# Shaping a minibinder for a Rubritalea DUF218 protein

The target is a DUF218 domain-containing protein from Rubritalea, possibly just one domain of it: MSVSLLLLFFYASWQVWDINRIGFSDDGGKADCAIVLGAAAYHTKPSPVFQARIDHAIKLYKEGRVTKVLLTGGYGENAKFSESEVALQYCKKKGVPEKDILTEKESQTTQQNIIEAEKLMLQNGLKSALLVSDPWHLKRALAMTQKHGVEAEPSATQTSMYRSEKNQWGFLLRELYYLHVWRLAGE

The starting design is a 64-residue minibinder: MPPEPDPTDADAMEAYWEALTGDPTLSEAQAQLRYAEVQARSRTHPDETPEEDYEILRELVAAE

Folding the sequences together gives this model.
């Protein structure tokens, strides 16, 4: 095996290890709020991925690990309801009081989810967060919280909708791609 | 099966969703998949691809 292939293999292996290290590093601690990163919604229903994120935040809230749930995600092109509006109705149906839910409807990207969540935190005197997403998304999302000075610890969904090897590899490769694009271009 | 609407027409998309969810022959996963196939032309979250949700929905439907 050539030196170049060995270096690529080592780099790829280290990236996979680091994604898993970060994604599964939840130590059970508390924070002021849970930040739910936006994901697809189909009219009035969260996608399976988004539902898993919202369910985890509801669990954190009901366990007393957070006192507020911050729902992020704006309008998809031509969507009638924002991702956060869909998530709000889902949380209310699951018994989270509306007074403990904060929403923003402006974000279109993961970085914008973080920027808008920071605004909500500042407006409401919230200083620390549990960042809620799929385990393999958390490396990129946590890096964004660090860049924007948001004090956040990762808290991954425990019910992953990425069940097949095909979907897991696809998700992993796309997360690595977007992480490197974001580091190079800031997007 | 209702005809696929123009995804830029919010009223047509709402009517499409109501037709899909009102069809007793479709499961919730099937309804979501058909809606997602039309909505994918009108992307949300460009740094998270709808392809991941699409493949997850296909797997859920296949498991039924």
């Amino acid at each position: 095996m050539s030196v170049s292939l060995l270096l690529l293999f080592f780099y790829a292996s280290w990236q996979v290890w680091d994604i898993n290290r970060i994604g599964f590093s939840d130590d059970g601690g508390k924070a002021d709020c849970a930040i739910v990163l936006g994901a697809a919604a189909y009219h009035t229903k969260p996608s399976p991925v988004f539902q898993a994120r919202i369910d985890h935040a509801i669990k954190l809230y009901k366990e007393g690990r957070v006192t507020k749930v911050l729902l992020t995600g704006g309008y998809g092109e031509n969507a009638k309801f924002s991702e956060s509006e869909v998530a709000l109705q889902y949380c209310k149906k699951k018994g989270v009081p509306e007074k403990d839910i904060l929403t923003e409807k402006e974000s279109q990207t993961t970085q914008q989810n973080i920027i808008e969540a920071e605004k909500l935190m500042l407006q409401n005197g919230l200083k620390s967060a549990l960042l809620v997403s799929d385990p393999w998304h958390l490396k990129r999302a946590l890096a964004m919280t660090q860049k924007h000075g948001v004090e956040a610890e990762p808290s991954a969904t425990q019910t992953s909708m990425y069940r097949s090897e095909k979907n897991q590899w696809g998700f992993l490769l796309r997360e690595l791609y977007y992480l490197h694009v974001w580091r190079l271009a800031g997007e | 099966m209702p005809p696929e609407p123009d995804p830029t027409d919010a009223d047509a998309m709402e009517a499409y969703w109501e037709a899909l969810t009102g069809d007793p022959t479709l499961s919730e996963a099937q309804a979501q998949l058909r809606y997602a196939e039309v909505q994918a032309r009108s992307r949300t979250h460009p740094d998270e691809t709808p392809e991941e949700d699409y493949e997850i929905l296909r797997e859920l439907v296949a498991a039924e």

The site combines loops and helices. On the target, Y42, H43, P48, V49, M161, Y162 and F171 offer rings and nonpolar surface, while K45, K80, R140 and R174 supply positive charge. All structures and binding effects here are computed, not measured, and may be mistaken.

Each mutant is made from the running best and compared with it. Residues belong to the binder unless marked as the target's.

## Helices 2 and 3 around target Y42 and P48

Q: What does A36->D do in helix 2?

A: It is predicted to impair binding severely. A36 rests against target Y42, and with aspartate the binder has no reliable placement. Pressing a charge against an aromatic ring probably costs too much hydration.

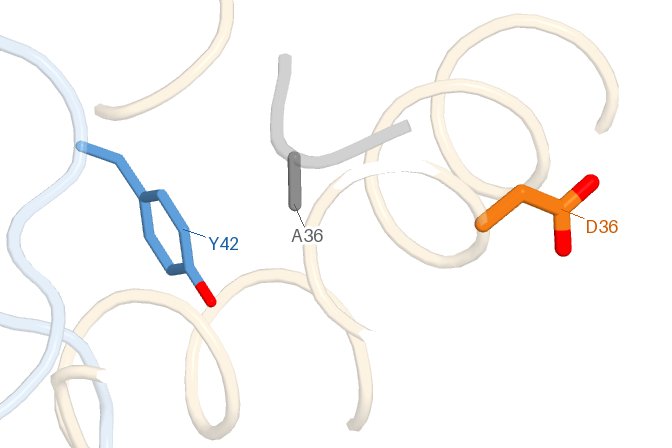
A36->D beside target Y42, overlaid on the earlier pose, with the old side chain gray, the new one orange and the target blue. Throughout, dashed lines are the polar contacts of just the one model drawn; some don't hold up in repeat predictions, and the text doesn't count them.

Q: How does Y35->W/D53->M/I56->K, spanning helices 2 and 3, fare?

A: It scores far below the start. Originally Y35 lies against target Y42 and H43, D53 only grazes the site, and I56 meets target P48, M161 and Y162. The mutant's pose is uncertain. Lysine may suit that nonpolar patch poorly, but any of the mutations could be responsible.

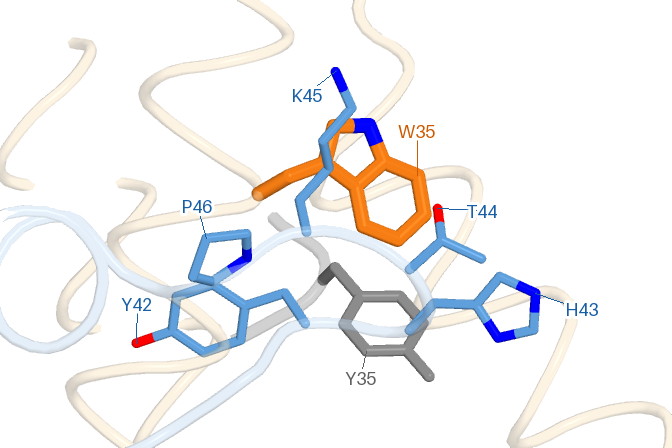
Y35->W overlaid on the earlier pose, with target Y42, H43 and K45.

Q: What about A36->P/R43->N/I56->M, in both helices and their connecting loop?

A: Predicted affinity decreases. A36 and I56 provide packing, whereas R43 merely brushes target E77. No dependable pose shows the new contacts. Proline could distort helix 2, though its effect is not isolated.

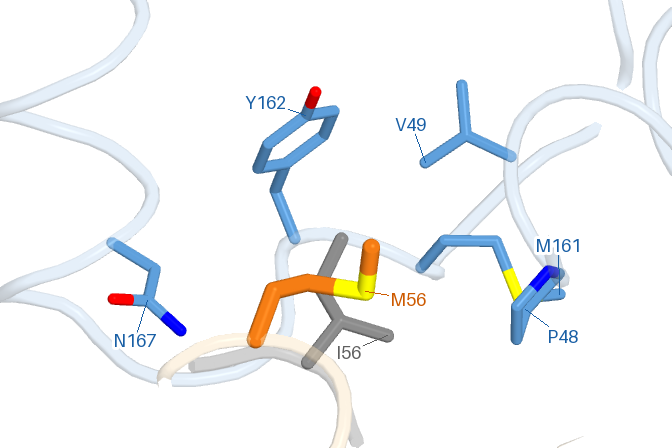
I56->M with target P48, V49, M161 and Y162.

Q: What follows from Y35->E alone?

A: The calculation disfavors it, so the start remains the running best. Glutamate presumably cannot replace the broad ring that Y35 lays against target Y42 and H43, and the mutant finds no convincing position.

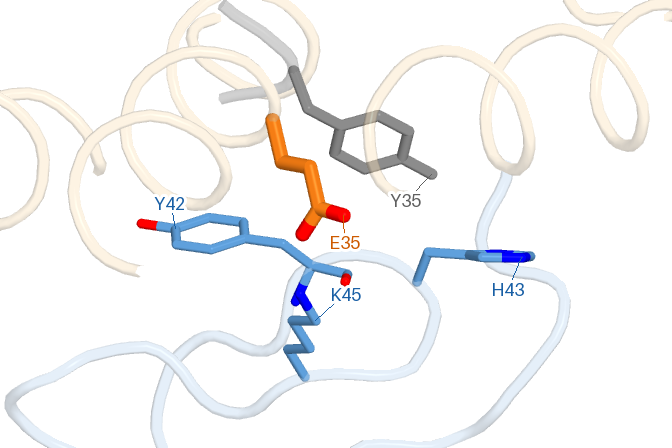
Y35->E with target Y42, H43 and K45.

## Helix 1, the connecting loop and the start of helix 3

Q: E14->S/E48->T swaps acids for small polar residues in helix 1 and the loop. What happens?

A: The pair is predicted to destabilize the complex greatly. It removes the side chains that form a salt bridge with target K80 (E14) and a hydrogen bond with target T110 (E48). With the pose unresolved, either loss could matter.

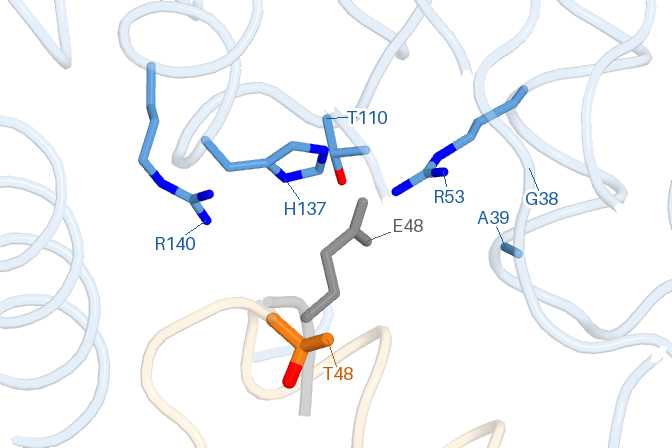
E48->T with target R53, T110, H137 and R140.

Q: And E14->A by itself?

A: It is predicted to improve binding and becomes the running best. Alanine gives up the salt bridge and most of the packing against target H43 and K80. However, D11 now pairs with target K80, the P7 backbone hydrogen-bonds to target N78, and E28 leans on target K45. A small residue may let helix 1 settle better. This also casts suspicion on E48->T in the previous mutant.

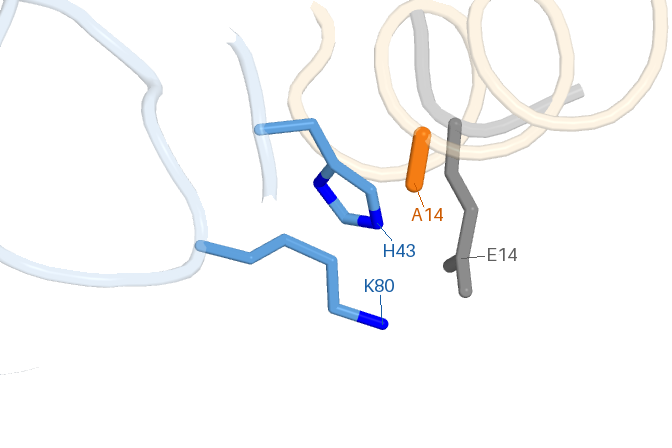
E14->A with target H43 and K80.

Q: What comes of S42->G/E52->L, at the end of helix 2 and in helix 3?

A: Predicted affinity increases, and both mutations carry forward. E52 touches target Y162 and forms a salt bridge with target R174. Leucine loses the charge pairing but packs against both, plus target G170 and F171. Position 42 only skims the target before and after. The wider nonpolar contact is a plausible cause, although glycine may contribute.

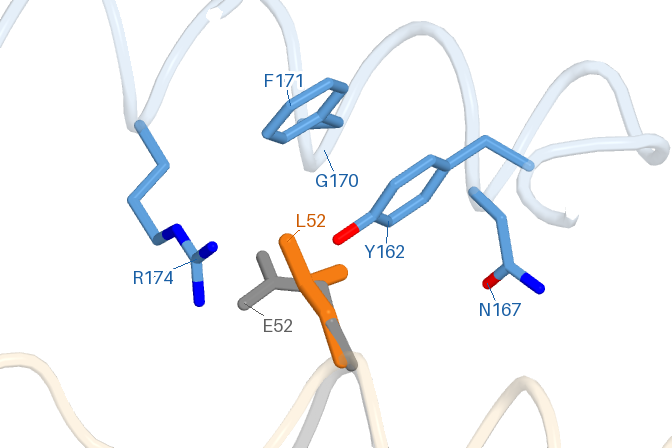
E52->L with target Y162, G170, F171 and R174.

Q: Back in helix 1, how does A14->L compare?

A: It scores below the running best. Alanine by now packs against target H43; leucine reaches target K80 too, and the G42 backbone gains a hydrogen bond to target N78. These added contacts do not explain the decline, though leucine and glutamate both trailing alanine suggests a preference for small size.

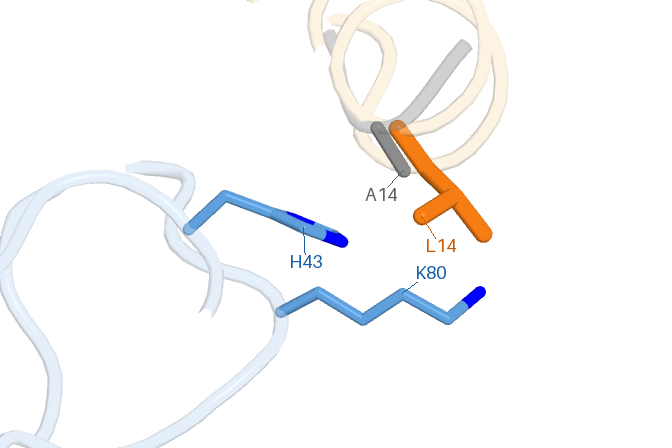
A14->L with target H43 and K80.

## Along helices 2 and 3

Q: Q39->N shortens an amide side chain in helix 2. What is the effect?

A: Predicted affinity is essentially unchanged, and Q39 stays. Its faint contact with target A41 and Y42 disappears, while D47, T49 and I56 pick up contacts with target Y178, R174 and P48, respectively. The differences may simply balance.

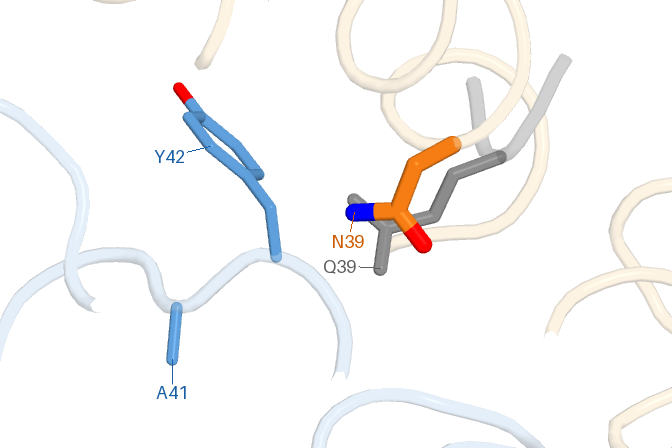
Q39->N with target A41 and Y42.

Q: How does E28->L/E55->Y, replacing an acid in each helix, turn out?

A: The calculation strongly disfavors it. E28 and E55 form salt bridges with target K45 and K166, respectively, and the mutant cannot be placed with confidence. Uncharged replacements likely serve these lysines poorly, but their separate effects are unknown.

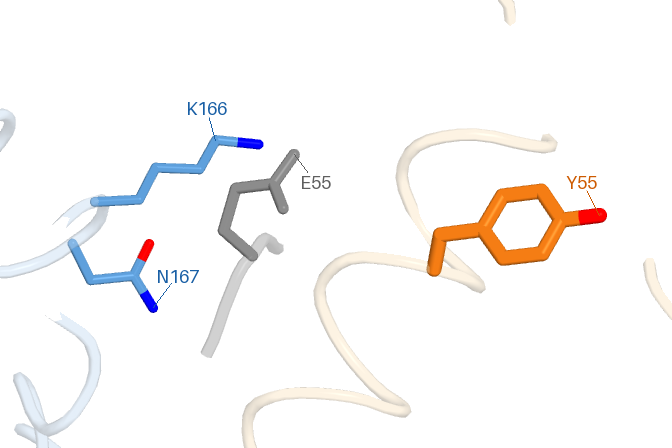
E55->Y overlaid on the earlier pose, with target K166 and N167.

Q: What does Y54->K do in helix 3?

A: It is predicted to stabilize the complex and is kept. Neither side chain touches the target consistently. Elsewhere, H45 gains a hydrogen bond to target Q108 and D47 meets target T109, while E48 approaches the like-charged target E83. Any benefit appears indirect.

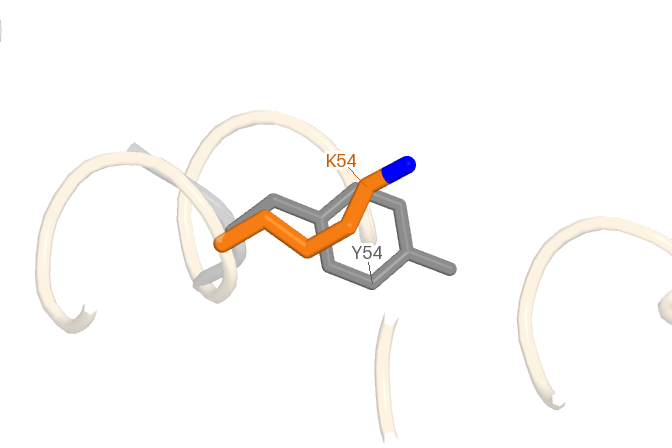
Y54->K, with no target residue near enough to draw.

Q: Where does A36->L/P50->S/L60->R, across both helices, land?

A: It scores above the running best and replaces it. L36 keeps the contact with target Y42, position 50 still has no stable partner, and R60 only grazes target P48, where leucine packed against target P48 and M161.

The binder also shifts: A14, W17 and Q32 gain packing with target H43, Y42 and K45, respectively. The loop contacts gained in the previous mutant vanish, including the like-charge approach. Leucine may cover the tyrosine ring better than alanine, but no single mutation can take the credit.

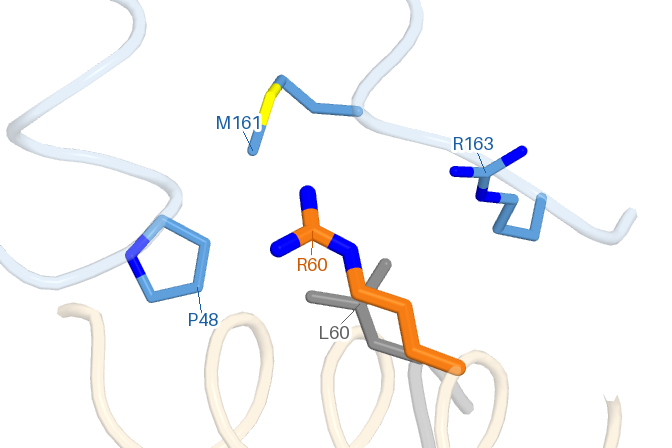
L60->R with target P48, M161 and R163.

## Around target R140, Y42 and P48

Q: E48->R reverses a charge in the loop. What results?

A: Predicted affinity decreases sharply. In the running best, E48 forms a salt bridge with target R140. Arginine puts a positive charge there instead, and R43 loses its packing against target E77. Repulsion and the lost bridge probably outweigh the new contact between R48 and target Y178.

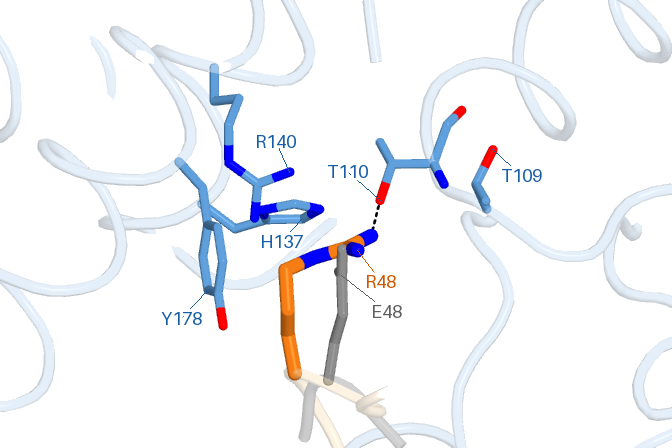
E48->R with target T110, H137, R140 and Y178.

Q: What about L36->F/E48->A, with a ring in helix 2 and a neutral residue in the loop?

A: This mutant is predicted to impair binding greatly. F36 still meets target Y42 and A48 touches target Y178, but the bridge to target R140 is gone, as is the G42 backbone bond to target N78. That fits a need for an acid at 48, though phenylalanine may share the blame.

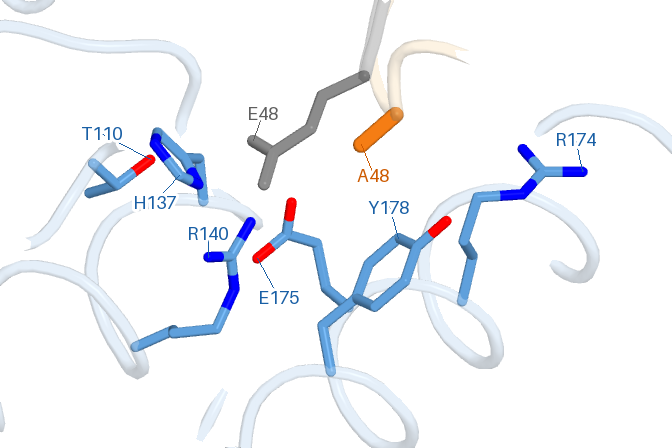
E48->A with target T110, R140 and Y178.

Q: L36->V/Q39->I/L57->V puts beta-branched residues into helices 2 and 3. How does it fare?

A: It scores far below the running best. V36 and V57 still reach target Y42 and P48, respectively, but isoleucine loses the hydrogen bond that Q39 now makes to the target A41 backbone. Contacts with target K45, N78 and R163 also drop away, although R60 gains packing on target P48. The lost bond and the lower helix propensity of these residues could both contribute.

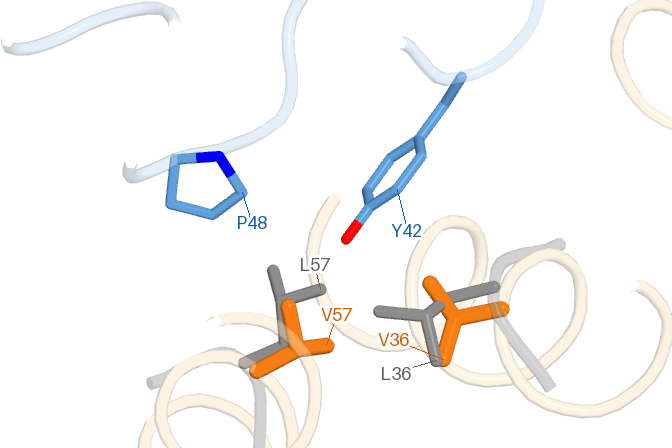
L57->V and L36->V with target Y42 and P48.

## The whole interface

The overall best carries E14->A/A36->L/S42->G/P50->S/E52->L/Y54->K/L60->R. It scores far above the start, and its interface is predicted with confidence.

Its sequence is: MPPEPDPTDADAMAAYWEALTGDPTLSEAQAQLRYLEVQARGRTHPDETSELDKEILRERVAAE

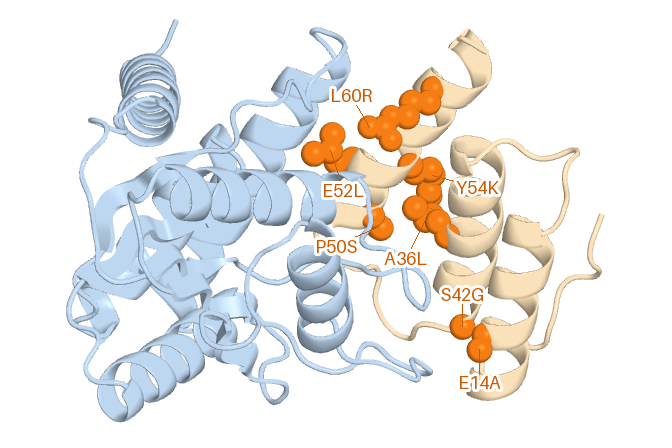
The final complex, with the target pale blue, the binder pale orange and side chains that differ from the start as orange spheres.

The predictions favor a binder that covers two patches with aromatic or nonpolar side chains. W17, Y35 and L36 gather around target Y42, with a small alanine at 14 beside target H43. On helix 3, L52 meets target V49, Y162 and F171, while I56 and L57 cover target P48. Positions 36 and 52 gained their leucines alongside other mutations, so their individual value is inferred.

Around these patches, the favored design sets acids against positive charges: D11, E28, E48 and E59 pair with target K80, K45, R140 and R163, respectively. Of these, E48 has the strongest support. Q39, the G42 backbone, D53 and E55 add hydrogen bonds.

The calculation argues against acids at 35 or 36, larger residues at 14, and above all a positive charge at 48. Less specifically, it disfavors combinations that neutralize E48, remove both E28 and E55, or put beta-branched residues at 36, 39 and 57.